Target, a Mut7-C RNAse domain-containing protein: MASPEETAIVLDVMCGGLRTILRMVGYDTAYALERGIEADDEIRALAESEGRVLCTRDASLAESTENAVLLRTTDTDEQLAELAAAGFELELTEPRRNSVCNGPVAELSSDDSTPEYAPDPADRRCWRCRDCGQVYWRGSHWDDVAARLKSL

Starting design, a 94-residue minibinder: GRLRIEDLTRAQAEGVLAVFRRAAREDWNSSEIYRALKQVGREVVPGAQARLWTEFVYDLIADVAFLLALGYVRRGAARYLANAARRQLERLDQ

Folding the sequences together gives this model.
Amino acid sequence: MASPEETAIVLDVMCGGLRTILRMVGYDTAYALERGIEADDEIRALAESEGRVLCTRDASLAESTENAVLLRTTDTDEQLAELAAAGFELELTEPRRNSVCNGPVAELSSDDSTPEYAPDPADRRCWRCRDCGQVYWRGSHWDDVAARLKSL
Amino acid sequence: GRLRIEDLTRAQAEGVLAVFRRAAREDWNSSEIYRALKQVGREVVPGAQARLWTEFVYDLIADVAFLLALGYVRRGAARYLANAARRQLERLDQ
């Protein structure tokens, strides 16, 4: 079993479509191209040096990497089903991680101030990214992703 | 309980379309989008619906952030929401 609290991920160049949903679920998810790497040896070294599970469609890379998941499909929903079958928890509970920058988020108190663009935390729960400072809250797409993940 | 683009009256959908077309053209940030959508509310939303409109505005701004997370550039996220408002106008014309 893999959980967002205990498992960090790195995605090879062909698996970048998983970034958003894995980060929304709460996984610390690195992406090879965001790190400026493409070579298999560099991707494997990143996975091993940072203690990340590598998600890849390349069978040779998966076999040569100590902790890897080989994904057989190209469609994101099918890849999510493969990860669920491999024991990855894929449930939305509440925001834990910024799906854009991968930074951790922390929930604001009901008496915290927010920028003009964000709701009052007393009226709607809000989270602030520790890395970039952006304030987030759940919108209509959050429920859509939650339903999508339950249907896997 | 929640407004969606598909629930908007013609005047409301026209206002949302104009906001997001301009946001795409001028690369607006969340504060600029918020202010413009609140102004639409003052012009075309009955007072009894003001709370629903405010919640809808926050849902749209969260949708921009979600689209950025999917890899849209900021102008592209605004254009996506402009297209959603345009489709509502086309449906109302049927």

The site centred on a target strand carrying Tyr136 and Trp137. It also took in loop residues from Glu116 to Pro119, the basic Arg124, and a helical patch including Thr20, Met24, His141 and Val145. The binder's third helix supplied most of the contacts, while its second helix met the target's Glu116 and Tyr117. Nothing was measured at the bench: all structures and effects on binding were computed. Each mutant was made from, and compared with, the best design so far, called the incumbent.

The first mutant, Tyr58→Val in the binder's third helix, ranked lower than the starting design. The tyrosine had rested against target residues Tyr117, Ala118 and Pro119 and made a backbone hydrogen bond to Trp137. No reliable bound structure emerged with valine, so it could only be inferred that a short, branched side chain failed to replace the ring.

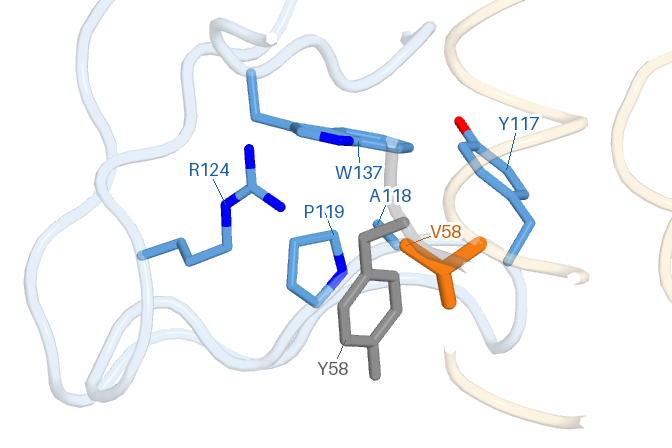
Tyr58→Val, with the old side chain in gray, the new one in orange, and target residues Tyr117, Ala118, Pro119, Arg124 and Trp137 in blue. Dashes in these pictures mark polar contacts in a single prediction; the text follows the consensus of the predictions, so the two can differ.

Ala69→Met, farther along the same helix, underperformed in silico. Alanine had touched the target's Ser99 and formed a backbone hydrogen bond to Thr20. Such a close approach may have left little room for methionine, although the mutant's placement was too uncertain to show a clash.

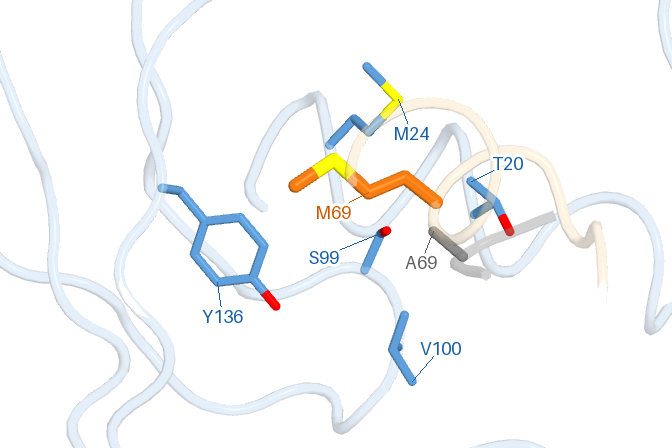
Ala69→Met among target residues Thr20, Met24, Ser99, Val100 and Tyr136.

Predicted affinity decreased with Arg51→Glu, a charge reversal in the third helix. Arg51 had made no consistent contact with the target, and the mutant could not be placed with confidence. The contacts therefore offered no explanation.

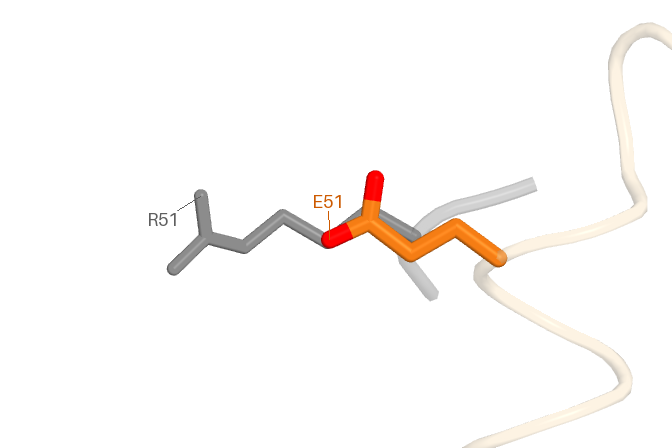
Arg51→Glu, with no target residue near enough to be drawn.

Tyr58→Phe was inferior by the score, leaving the starting design as the incumbent. The mutation kept the ring that had lain against the target's Tyr117, Ala118 and Pro119 and removed only its hydroxyl. That suggested a role for the hydroxyl, but the mutant gave no dependable complex in which to identify one.

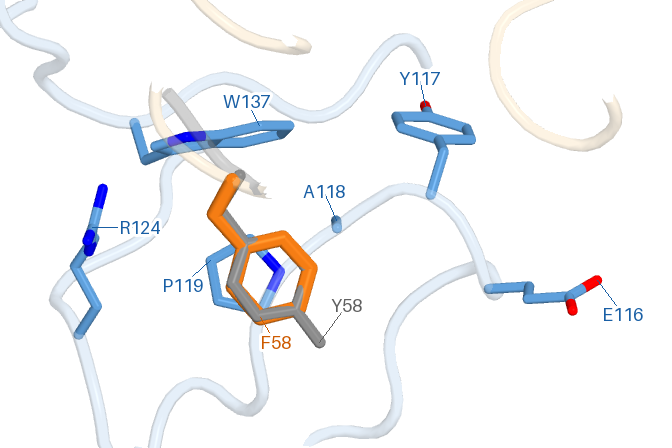
Tyr58→Phe beside the target's Glu116 to Pro119, Arg124 and Trp137.

Ala65→Gln, also in the third helix, far outperformed the starting design in silico and became the incumbent. Alanine had touched only the target's Tyr136. Glutamine lay against both Tyr136 and Trp137 and formed a hydrogen bond to the backbone of Val135. Elsewhere, binder Ile61 gained contact with target Tyr117, and binder Asp63 lost its hydrogen bond to target Ser140. Glutamine probably suited this strand because it was long enough to pack along the aromatic residues and ended in an amide that could pair with the main chain.

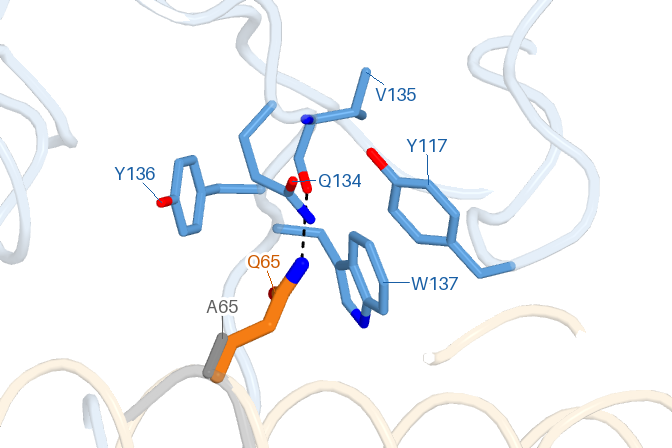
Ala65→Gln with target residues Tyr117, Gln134, Val135, Tyr136 and Trp137.

On that background, Ala62→Gly caused a large decrease in predicted affinity. The alanine methyl group, one helical turn from Gln65, had sat against the target's Trp137. Glycine scarcely reached that residue, and the binder's Tyr58 also lost its packing there. Poorer coverage of the tryptophan was a likely cause, perhaps compounded by glycine's tendency to loosen a helix.

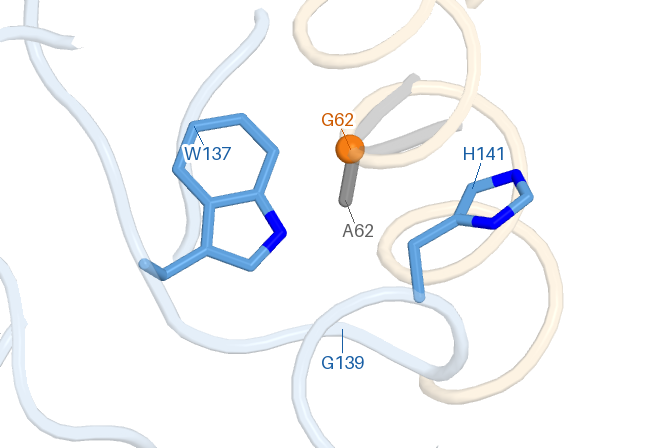
Ala62→Gly next to the target's Trp137, Gly139 and His141.

The third-helix mutant Leu68→Trp ranked far lower than the incumbent. Leucine and tryptophan alike only grazed the target's Val100, but contacts shifted elsewhere. Binder Ile61 left target Tyr117, and binder Gln65 traded its packing against Trp137 for a hydrogen bond to Gln134. The binder also gained a backbone hydrogen bond from Glu55 to target Arg124 and contact between Asp63 and target His141. The bulky ring may have altered how the helix sat, though its own contacts did not account for the drop.

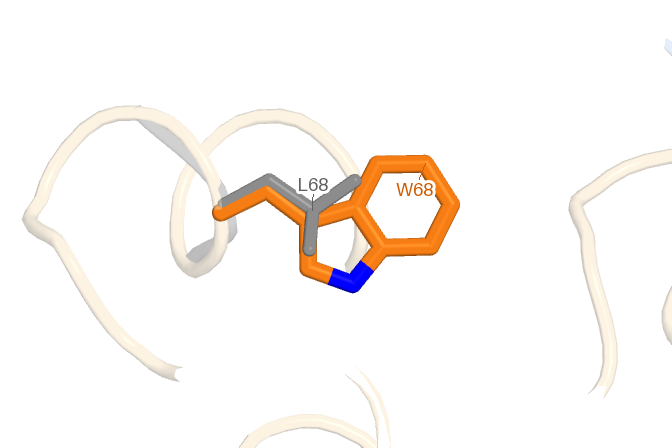
Leu68→Trp, shown without target residues because none lay close enough to draw.

Ser30→Leu, in the second helix, was superior by the score and was carried forward with Gln65. Both side chains lay against the target's Tyr117, and no other contact changed. Leucine plausibly made more of the same contact, since it offers an aromatic ring more nonpolar surface than the small, polar serine does.

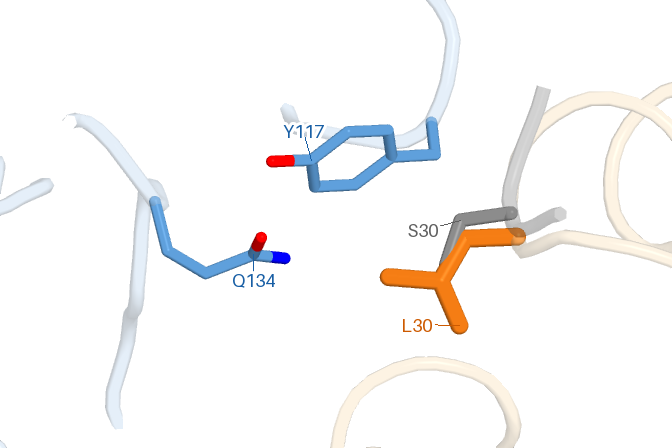
Ser30→Leu near target residues Tyr117 and Gln134.

Back in the third helix, Asp59→His underperformed the new incumbent in silico. Aspartate had formed a salt bridge with the target's Arg124, whereas histidine merely brushed Ser140. Binder Asp63 gained a hydrogen bond to target His141, but Tyr58 lost its backbone hydrogen bond to target Trp137, and Phe66 came away from target Met24. A mostly neutral histidine was presumably a poor substitute for a carboxylate facing arginine.

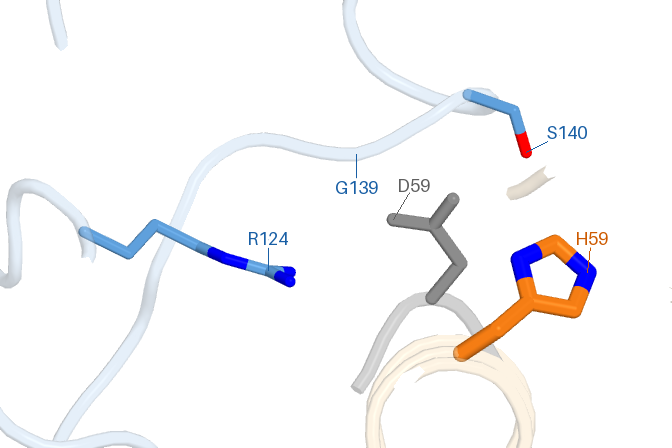
Asp59→His with the target's Arg124, Gly139 and Ser140.

With Tyr58→Leu, predicted affinity decreased sharply. Tyrosine in the incumbent had packed against the target's Tyr117, Ala118, Pro119 and Trp137. Leucine retained only the Pro119 contact and the backbone hydrogen bond to Trp137. Taken with the valine and phenylalanine mutants, this implied that hydrophobic character was not enough, and that the position favored the full shape of tyrosine, hydroxyl included.

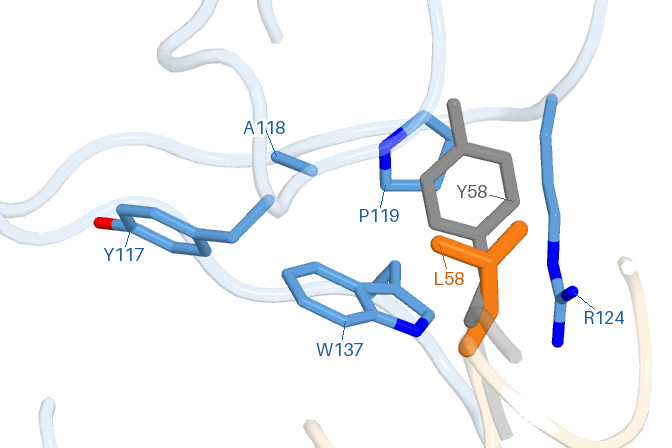
Tyr58→Leu amid target residues Tyr117, Ala118, Pro119, Arg124 and Trp137.

Arg35→Tyr, in the second helix, proved far inferior by the score. Arginine had both lain against the target's Glu116 and formed a salt bridge with it, and tyrosine kept only the packing. Either the lost charge pair or the arrival of a rigid ring could have been responsible; this mutant alone could not separate the two.

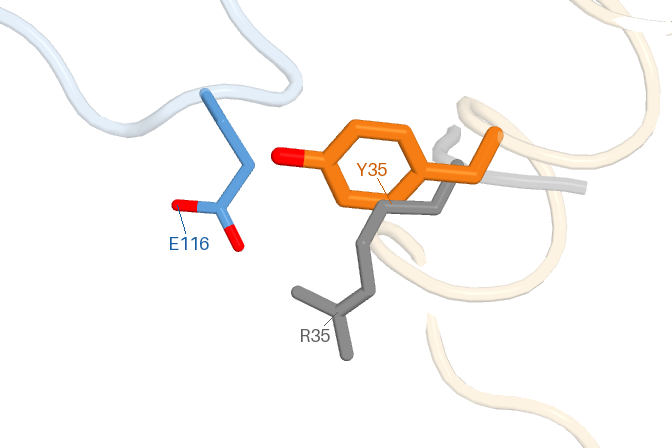
Arg35→Tyr opposite the target's Glu116.

Ala62→Ser ranked about level with the incumbent, and alanine was retained. Serine sat against the target's Trp137 just as alanine had. Set beside the glycine result, this suggested that the position needed a small side chain to meet the tryptophan, and that an added hydroxyl was tolerated without benefit.

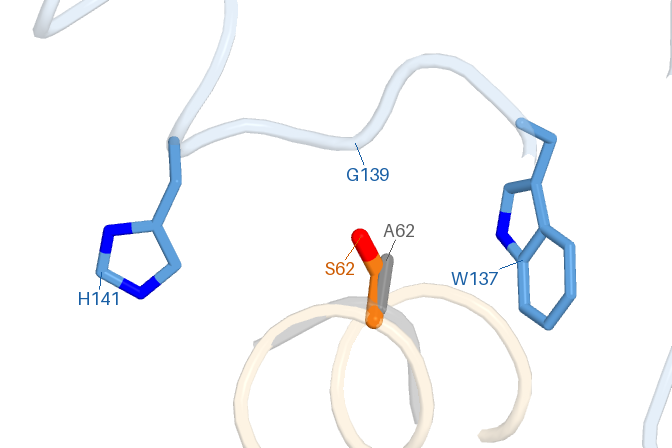
Ala62→Ser alongside target residues Trp137, Gly139 and His141.

Predicted affinity increased with Tyr34→Leu, which joined Leu30 and Gln65 in the incumbent. From the second helix, leucine touched the same target residues as tyrosine had, Glu116 and Tyr117. Binder Ser31 gained contact with Glu116, and binder Glu55 made its backbone hydrogen bond to target Arg124, a contact that came and went across the series. Meanwhile the binder's Tyr58 and Ile61 both lost contact with Tyr117. The smaller side chain may have let the helix settle better against the target loop, but the mixed changes pointed to no single cause.

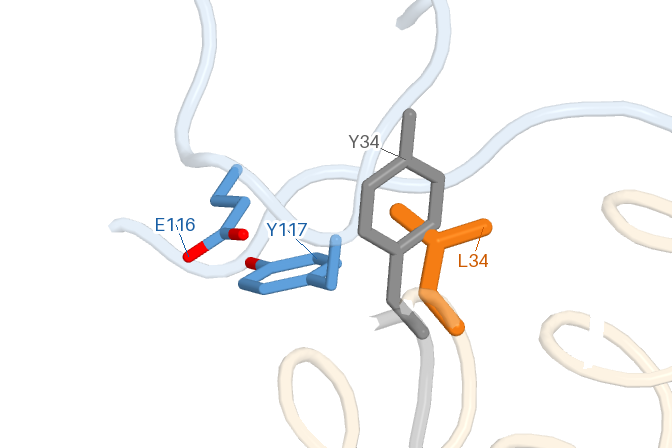
Tyr34→Leu beside the target's Glu116 and Tyr117.

Arg35→Ser left predicted affinity essentially unchanged and was not adopted. Serine made no lasting contact with the target, so both the salt bridge and the packing with Glu116 disappeared, as did binder Ser31's contact with that residue. The salt bridge thus appeared dispensable, making ring bulk the likelier problem in Arg35→Tyr. That inference carried some doubt, because the neighboring binder position 34 had changed between the two mutants.

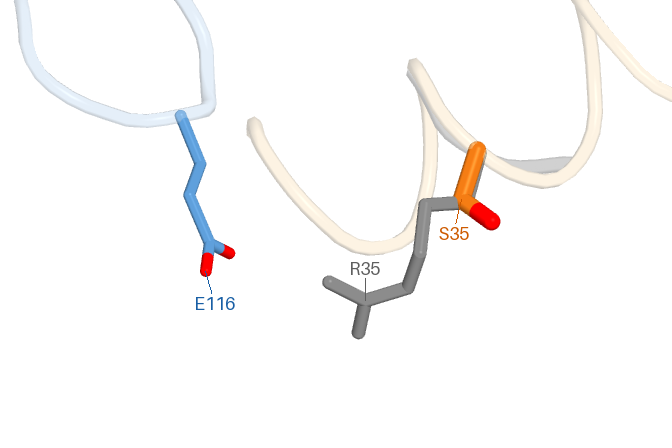
Arg35→Ser with target residue Glu116.

Phe66→Val, in the third helix, ranked lower than the incumbent. The phenyl ring had spanned the target's Thr20, Ile21, Met24, His141 and Val145, while valine reached only His141. This largely nonpolar patch, drawn from two helical stretches of the target, seemed to call for a side chain big enough to bridge them.

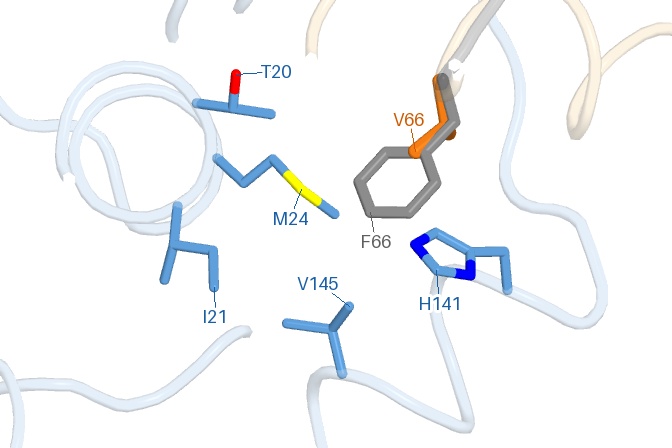
Phe66→Val among the target's Thr20, Ile21, Met24, His141 and Val145.

Asp59→Tyr underperformed in silico. Tyrosine kept aspartate's contact with the target's Gly139 and added Ser140, but gave up the salt bridge to Arg124. The binder also lost the salt bridge from Arg4 to target Asp144 and the backbone hydrogen bond from Glu55 to Arg124. In return, binder Asp63 gained a hydrogen bond to Ser140, and binder Arg2 no longer sat near the like-charged Arg124. Histidine and tyrosine had both broken the ion pair at position 59, which supported a preference for a compact acidic residue.

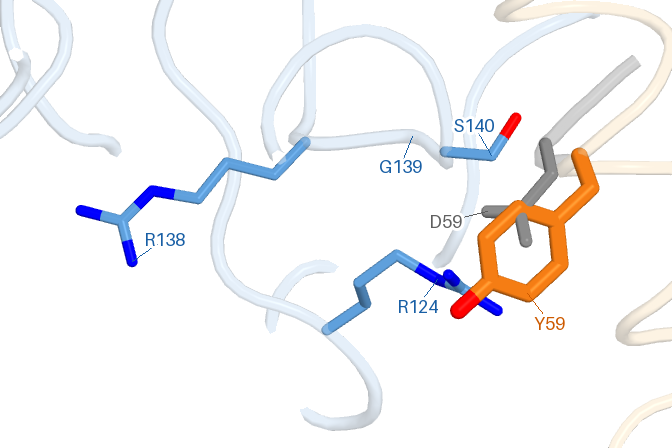
Asp59→Tyr near target residues Arg124, Arg138, Gly139 and Ser140.

The best design overall combined Ser30→Leu, Tyr34→Leu and Ala65→Gln. It ranked far higher than the starting design, and its interface was predicted with confidence.

Final sequence: GRLRIEDLTRAQAEGVLAVFRRAAREDWNLSEILRALKQVGREVVPGAQARLWTEFVYDLIADVQFLLALGYVRRGAARYLANAARRQLERLDQ

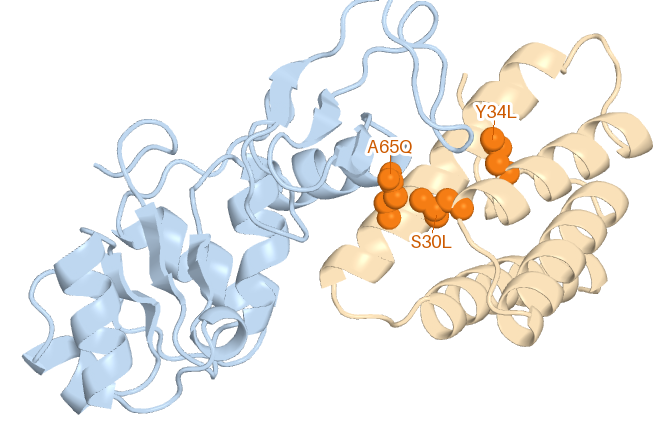
The whole final complex, with the target in pale blue, the binder in pale orange, and the side chains of Leu30, Leu34 and Gln65 as orange spheres.

The predictions favored a binder whose third helix fitted closely around the target's Trp137, using Tyr58, Ile61, a small residue at 62 (alanine or serine) and Gln65. That glutamine, which paired aromatic packing with a hydrogen bond to the target's Val135 backbone, gave the largest single predicted gain. On the same helix, the preferred residues were aspartate at 59, opposite target Arg124, and a large nonpolar ring at 66, across the helical patch. On the second helix, the predictions favored leucines at 30 and 34 against target Tyr117, while position 35 accepted serine as readily as arginine once Leu34 was present.

The computed rankings argued against replacing binder Tyr58, even with phenylalanine, and against glycine at 62, valine at 66, or histidine and tyrosine at 59. They also disfavored tyrosine at 35, tryptophan at 68, methionine at 69 and glutamate at 51. Positions 51 and 68 hardly met the target, so a lack of direct contact did not make a position safe to change.